The target is a DUF86 domain-containing protein from Bacteroidota.

Target sequence: MDNFTKKHLQDILNAIDDIETFFEGQPKLFEEFCRDIRLQRAIERCIEIIGEAMNRILKENKDIAITNARKIVDARNYIVHGYDSLSVDILWSIVVNHLPRLKNEVEKLLQE

Starting minibinder sequence: QRKLKFTPAARRLFGPEAIFLLLLGEDVALTPEDRAELDRLAELIEAGEATEDDARRYIRLLEKAVDNLAGNPPKQRATASFARRFERELAKAQ

Modelled complex:
């Protein structure tokens, strides 16, 4: 795996780790998440970073072993356009369902 | 029946990509047949071609998914919140 791909995989991992840091010391509770606009904005920025890094990887390595890689790129489309109350359910699902799988896959690739 | 007037933002947020992100990894939330129907209805919403009957069917499938997610409370809550938010947008679009 070339250094370009490794760099962007590390950027993805760092952004996921940042998101996990935002929840440290507190349980993940949906209703509190919906009220915490600062947290939502911070997570949205991290997801933009993840989507952009994935897009750069896919331009050079379309066969990267990451489940639903193109869909990860596309997720940022829901985040950058400003209807926060309409997107919070999707943002929550990404954080609690999608990011743990992505983190595991990225870690495995970086250890190869 | 006339086509509902969702805003462009609502059309994207209730479209097939949103359903994918919402239910990622939840193969047991709906049967394959019900999931395919939900995806088809989401495509109609995104395209601005959904009727009121289409929207009511979309809600019923989301509610069925919520019922089937009782064993996974975090996903159940997110799916239920998504369904309630769609209901509010439907009321505006009527």
């Amino acid at each position: 795996m070339d250094n370009f791909t490794k760099k962007h995989l590390q950027d993805i991992l760092n952004a996921i780790d940042d998101i996990e840091t935002f929840f440290e010391g507190q349980p993940k509770l949906f209703e509190e998440f919906c009220r915490d606009i600062r947290l939502q904005r911070a997570i949205e920025r991290c997801i933009e970073i993840i989507g952009e890094a994935m897009n750069r990887i896919l331009k050079e390595n379309k066969d990267i072993a990451i489940t639903n890689a193109r869909k990860i790129v596309d997720a940022r489309n829901y985040i950058v356009h400003g209807y926060d109350s309409l997107s919070v359910d999707i943002l929550w699902s990404i954080v609690v369902n999608h990011l743990p799988r992505l983190k595991n896959e990225v870690e495995k690739l970086l250890q190869e | 029946q006339r086509k509902l007037k969702f805003t462009p933002a609502a059309r994207r947020l209730f479209g097939p990509e949103a359903i994918f992100l919402l239910l990622l990894g939840e193969d047991v939330a709906l049967t394959p047949e019900d999931r395919a129907e939900l995806d088809r209805l989401a495509e109609l919403i995104e395209a601005g071609e959904a009727t009121e009957d289409d929207a009511r069917r979309y809600i019923r499938l989301l509610e069925k998914a919520v019922d089937n997610l009782a064993g996974n409370p975090p996903k159940q809550r997110a799916t239920a919140s998504f369904a309630r938010r769609f209901e509010r947008e439907l009321a505006k679009a009527q």

Every structure here is predicted, and every verdict on binding is computed from those models rather than measured.

R85M: predicted binding deteriorates relative to the starting design. The binder's R85, on helix 5, forms a salt bridge with target D89, donates a hydrogen bond to the backbone of target S85, and lies against that residue and the neighbouring L86. Methionine is long and flexible but can supply neither polar interaction, which may be the problem. The mutant cannot be placed reliably on the target, so its contacts are unknown. The start remains the working design.

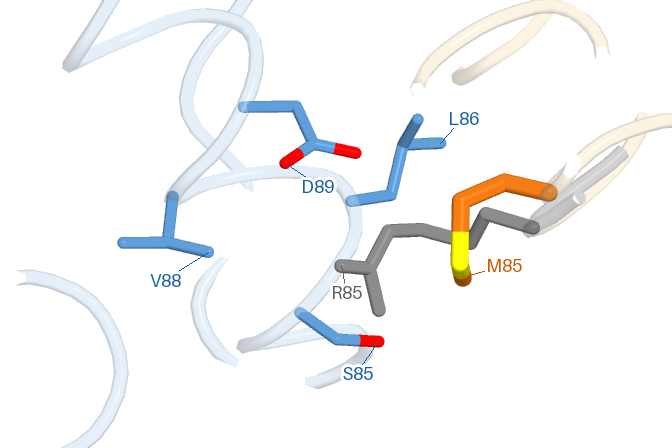
R85M, with the old side chain in gray, the new one in orange, and target S85, L86, V88 and D89 in blue. The close-ups each come from a single predicted structure, whose polar contacts are dashed; only those that persist from model to model count as bonds in the text.

The K75H+S81H pair greatly enhances predicted affinity for the target. Both mutations are on helix 5. H75 makes a hydrogen bond to target N97, which the lysine only rests against. H81 keeps the serine's contact with target F30 and its hydrogen bond to target D89, and the binder's A78 now reaches F30 too. An imidazole ring plausibly offers more surface than serine while still donating a hydrogen bond, but the two mutations cannot be credited separately. Both enter the working design.

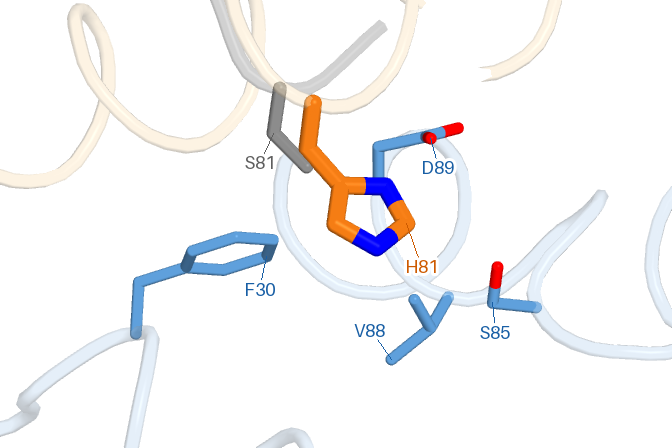
S81H beside target F30, S85, V88 and D89.

For R85F, the prediction is that binding is sharply down. In the working design, the arginine pairs with target D89, leans on target L86 and hydrogen-bonds to its backbone. Phenylalanine trades all of that for a contact with target S87, while the binder's L22 picks up a contact with D89. A nonpolar ring seems a poor substitute for a cation beside this carboxylate, and R85 stays.

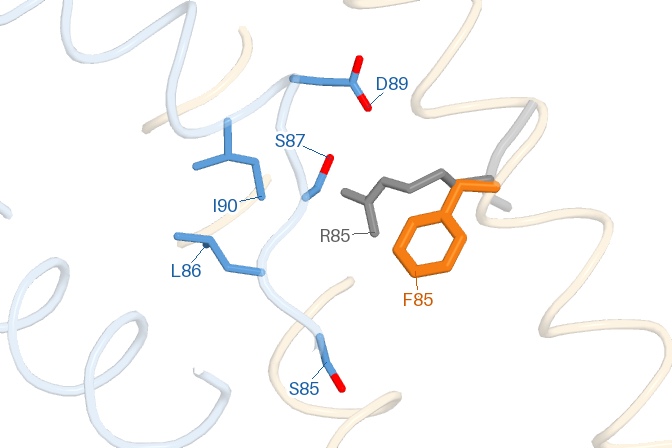
R85F with target S85, L86, S87, D89 and I90.

L24I+R85K: a worse binder in the model. In the loop after helix 2, I24 touches target H98 just as leucine does. K85 likewise keeps the salt bridge to target D89, along with the contact and backbone hydrogen bond to target L86. The contacts therefore do not explain the loss. Either the branching of isoleucine or the smaller charged group of lysine could be responsible, and neither mutation is kept.

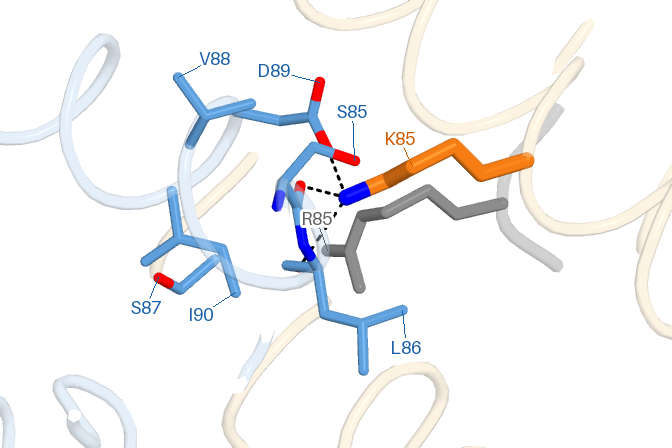
R85K alongside the target stretch from S85 to I90.

If the binder is given L22A+A78I+H81R+F82M, it is expected to bind the target far worse. In the working design, the backbone of L22 on helix 2 hydrogen-bonds to target S93, while A78, H81 and F82 on helix 5 together cover target F30, D89, I90 and W92. Reshaping so much of that face may spoil the fit, but the mutant has no dependable bound structure, and no single mutation can be blamed. All are set aside.

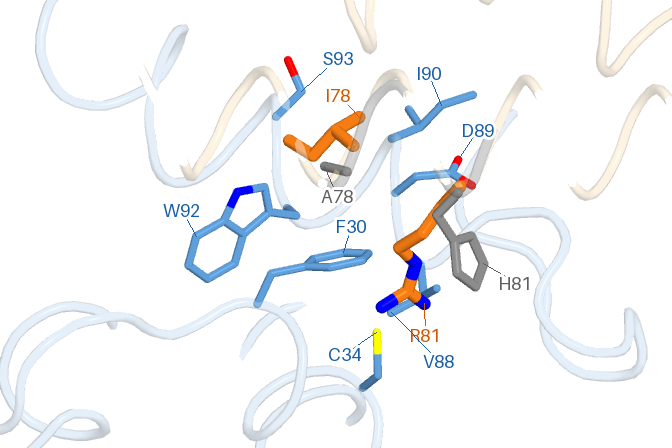
H81R and A78I laid onto the earlier design's pose, near target F30, D89, I90, W92 and S93.

P74K+R85Q: computed binding falls far below that of the working design. On helix 5, K74 preserves the proline's contact with target W92, adds a backbone hydrogen bond to it, and comes up against target K28. Q85 still touches target L86 but loses the hydrogen bond to its backbone and the salt bridge to target D89. That loss fits the other uncharged replacements of R85, although bringing two lysines together could also cost something. The pair is dropped.

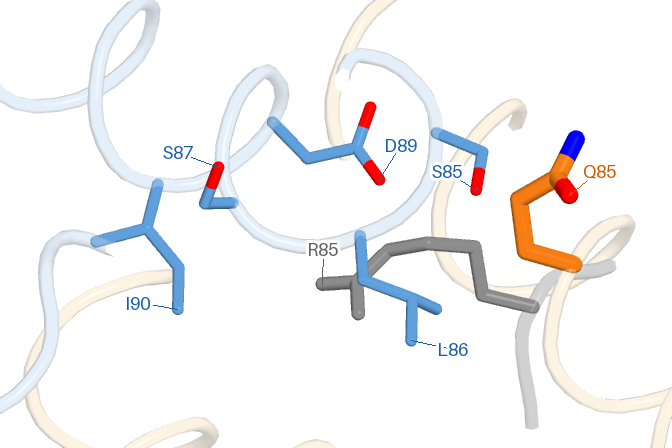
R85Q among target S85, L86, S87, D89 and I90.

The L13S+F20G combination is about neutral for predicted affinity. On helix 1, L13 contacts target L86, whereas serine only grazes target Y78. On helix 2, glycine removes the ring that lies against target N68 and K71. The binder's L24 takes up both of those partners, and its N72 gains a hydrogen bond to target N97. These gains may offset the losses, which also include the backbone bond from binder L21 to target S93 and the contact of binder A78 with target F30. The working design is unchanged.

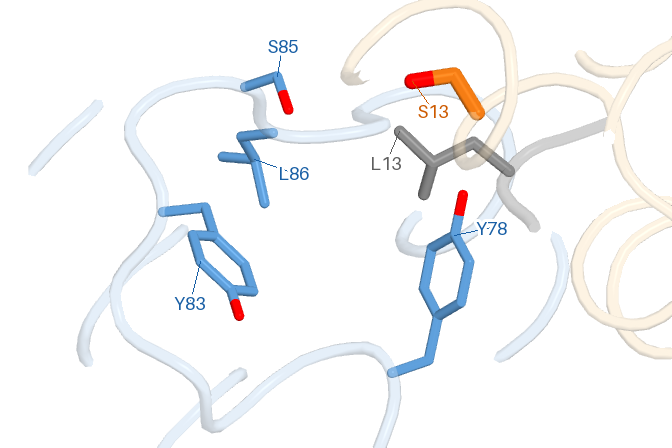
L13S near target Y78, Y83, S85 and L86.

For P74Q, the computed call is that binding is up. Proline touches only target W92. Glutamine keeps that contact, extends to target L29 and hydrogen-bonds to the backbone of target F30. Its reach and its amide are the likely reasons, since the proline ring offers neither. Q74 joins the working design.

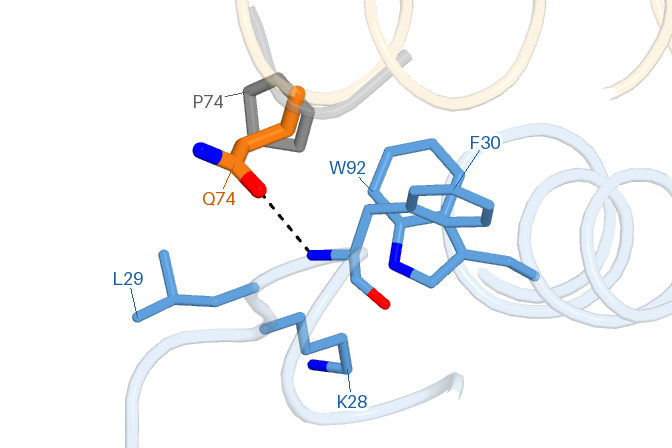
P74Q with target K28, L29, F30 and W92.

R77A: essentially no change in modelled binding. This helix 5 arginine only skims target F30 and E31, and alanine still skims F30. The binder's Q74 slips off target W92 without evident cost. The long side chain apparently contributes little, and the working design stays as it is.

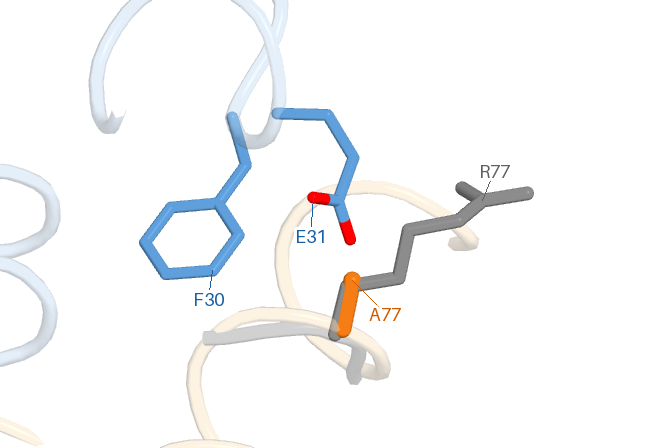
R77A next to target F30 and E31.

Given L13S+L21F+H75K+R77A, the binder is predicted to hold the target better. On helix 2, F21 retains the leucine's contacts with target A75, I90 and I94 and spreads onto target K71, Y78 and H98, keeping the backbone hydrogen bond to H98 but not the one to S93. S13 gives up target Y78 and just brushes target S87. K75 keeps the hydrogen bond to target N97 but leaves S93, and A77 settles against target F30.

Elsewhere, the backbone of binder L22 switches from target S93 to N97, and binder H81 sits more closely on target D89. Better filling of a largely hydrophobic pocket by F21 is an attractive explanation, though this mutant does not isolate it. All four mutations are carried forward.

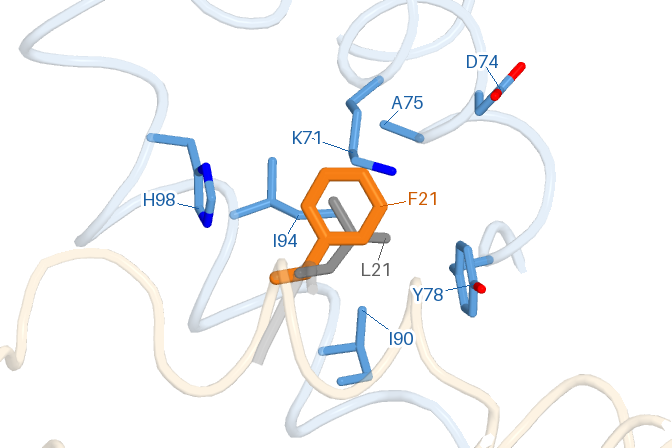
L21F surrounded by target K71, A75, Y78, I90, I94 and H98.

E17V+L22S+A78E+R85T: predicted binding deteriorates severely. In the working design, E17 on helix 2 lies against target D74 and Y78, L22 against target I90, and A78 against target F30 and W92, while R85 pairs with target D89. The mutant's placement is too uncertain to read new contacts from. Making two nonpolar sites polar while removing the arginine could well account for the fall, and nothing is kept.

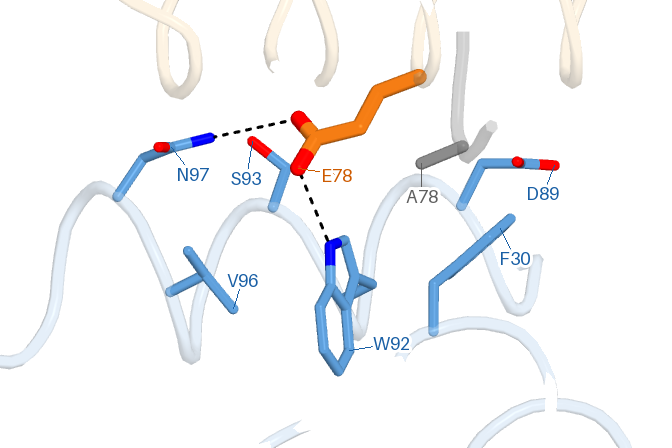
A78E, one of the four mutations, near target F30, D89, W92, S93, V96 and N97.

The A78E substitution alone greatly reduces computed affinity. Glutamate still touches target F30 and W92, and even hydrogen-bonds to the tryptophan. Around it, however, binder Q74 loses target W92, binder A77 loses target F30, and binder L22 loses its bond to target N97. New contacts elsewhere, with target S93 and L86, do not compensate. A larger, charged group probably sits badly against these aromatic rings, so alanine stays.

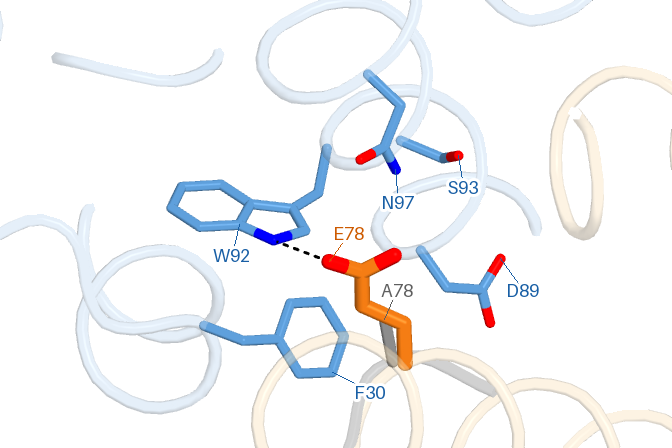
A78E with target F30, D89, W92, S93 and N97.

For F20Q, modelled binding is down. The phenylalanine covers target N68, K71 and H98, whereas glutamine reaches only K71. Binder E17 and Q74 also lose their hold on target D74 and W92, respectively. The ring seems useful, though the earlier glycine mutant suggests that its loss is tolerable when other contacts fill in. F20 is retained.

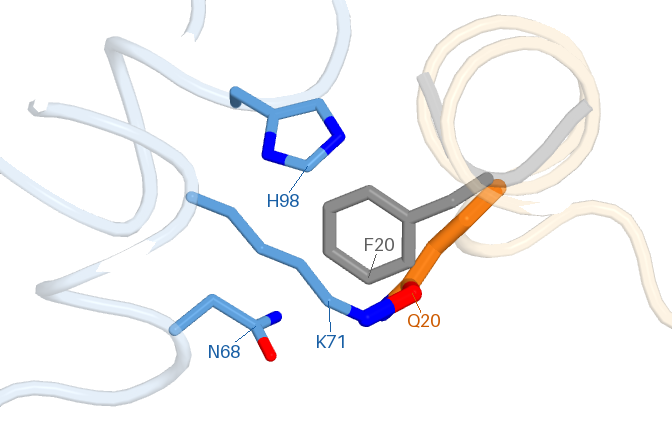
F20Q beside target N68, K71 and H98.

L22H: a worse binder by prediction. Histidine keeps the backbone hydrogen bond to target N97 but rests on target D89 instead of I90. The binder's F21 also loses I90, while its E17 and A77 draw away from target D74 and F30. A polar ring likely loosens the hydrophobic cluster around I90. The working design keeps leucine.

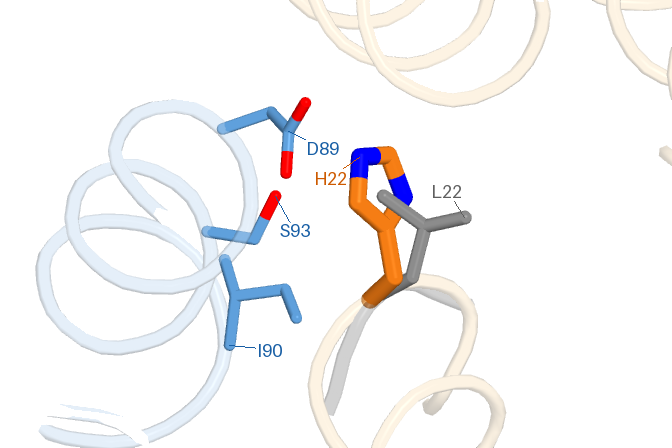
L22H near target D89, I90 and S93.

With F21L+L24I, the binder is expected to bind less well. L21 still meets target A75, Y78, I90 and I94, but gives up K71 and H98, and its backbone bond moves from H98 to S93. I24 keeps target H98 and adds N97, while binder L22 loses its bond to N97. This supports a role for the larger ring, but L24I has now appeared in two mutants predicted to be weaker and may share the blame. Neither mutation is adopted.

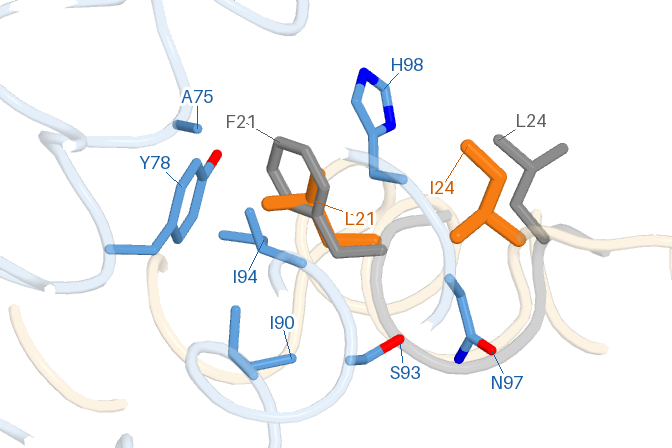
F21L and L24I with target A75, Y78, I90, S93, I94, N97 and H98.

R12I+S13G+F21N+A78Y: computed binding drops steeply. Positions 12 and 13 on helix 1 hardly reach the target before or after. Of the ring's partners, N21 keeps only target I94, with a backbone bond to S93. The new tyrosine extends beyond target F30 and W92 to D89 and S93 and hydrogen-bonds to N97, and binder E17 gains a salt bridge to target K71. An emptied pocket at 21 and crowding at 78 plausibly outweigh those additions. The mutant is discarded.

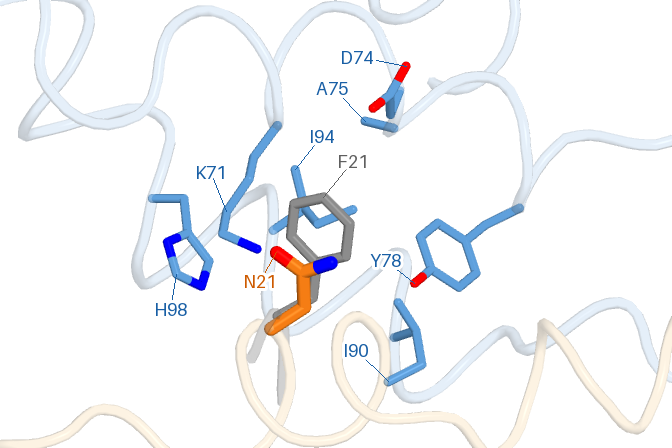
F21N among target K71, A75, Y78, I90, I94 and H98.

The F21Y+A78L pair strongly reduces predicted affinity. Tyrosine keeps all of the phenylalanine's contacts and adds hydrogen bonds to target S93 and the backbone of target K71. L78 adds target D89 and S93 to the alanine's partners, yet binder L22, Q74 and A77 lose the same contacts as with A78E. That resemblance suggests that bulk at 78 displaces its neighbours, although burying the tyrosine hydroxyl may also be costly. Both mutations are left behind.

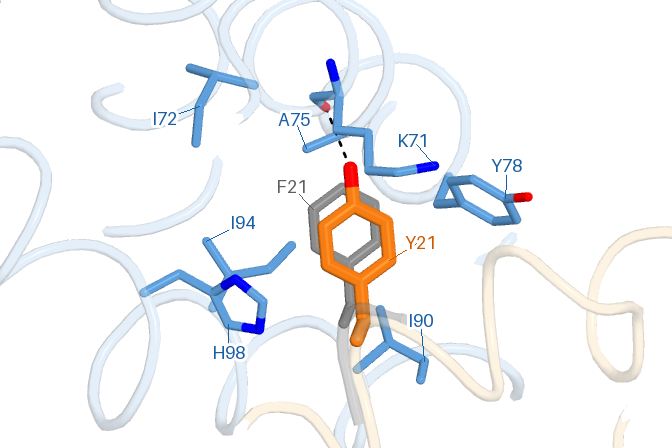
F21Y with target K71, I72, A75, Y78, I90, I94 and H98.

For E17K+H81K, expected binding is far down. K17 stays on target Y78 and turns a like-charge encounter with target D74 into a salt bridge, which should be favourable. K81 keeps target F30 and reaches C34 and V88, but abandons the histidine's contact and hydrogen bond with target D89. Binder A78 also loses target W92. The damage more likely arises on helix 5, although the two mutations are not separated, and neither is kept.

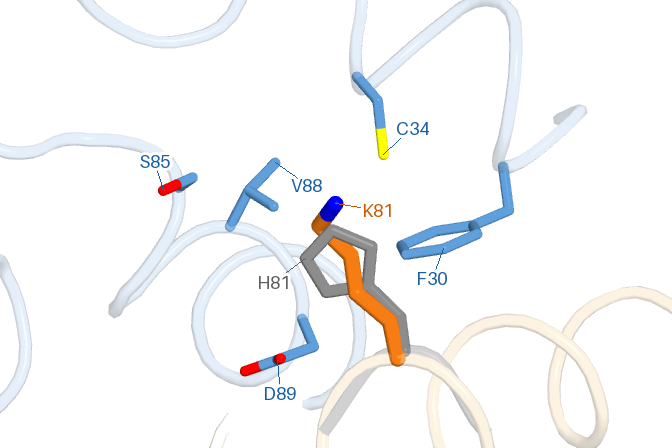
H81K beside target F30, C34, S85, V88 and D89.

The best design overall is the start with L13S+L21F+P74Q+R77A+S81H, position 75 having returned to lysine. It is predicted to bind far better than the start, and its interface is modelled with confidence.

Final minibinder sequence: QRKLKFTPAARRSFGPEAIFFLLLGEDVALTPEDRAELDRLAELIEAGEATEDDARRYIRLLEKAVDNLAGNPQKQAATAHFARRFERELAKAQ

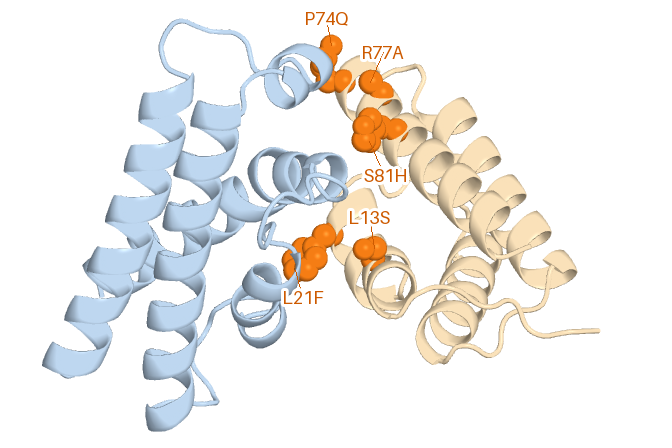
The whole final complex, with the target in pale blue, the binder in pale orange, and the side chains that differ from the start as orange spheres.

The predictions favor a binder that grips this target with helices 2 and 5. On helix 2 they favor nonpolar side chains: phenylalanine at 21 in the pocket lined by target A75, Y78, I90, I94 and H98, leucine at 22 against target I90, and, less strictly, phenylalanine at 20 across target N68 and K71.

On helix 5 they favor surrounding target D89 with H81, F82 and R85. The arginine has the strongest support, since every mutant that replaces it fares worse, even the one with lysine. Glutamine at 74 usefully reaches the backbone of target F30, and position 78 does best as a small alanine against target F30 and W92. Binder positions 13 and 77 appear to need no large side chain. The changes to avoid, by these predictions, are bulk or charge at 78, polar replacements at 20 to 22, and the loss of arginine at 85.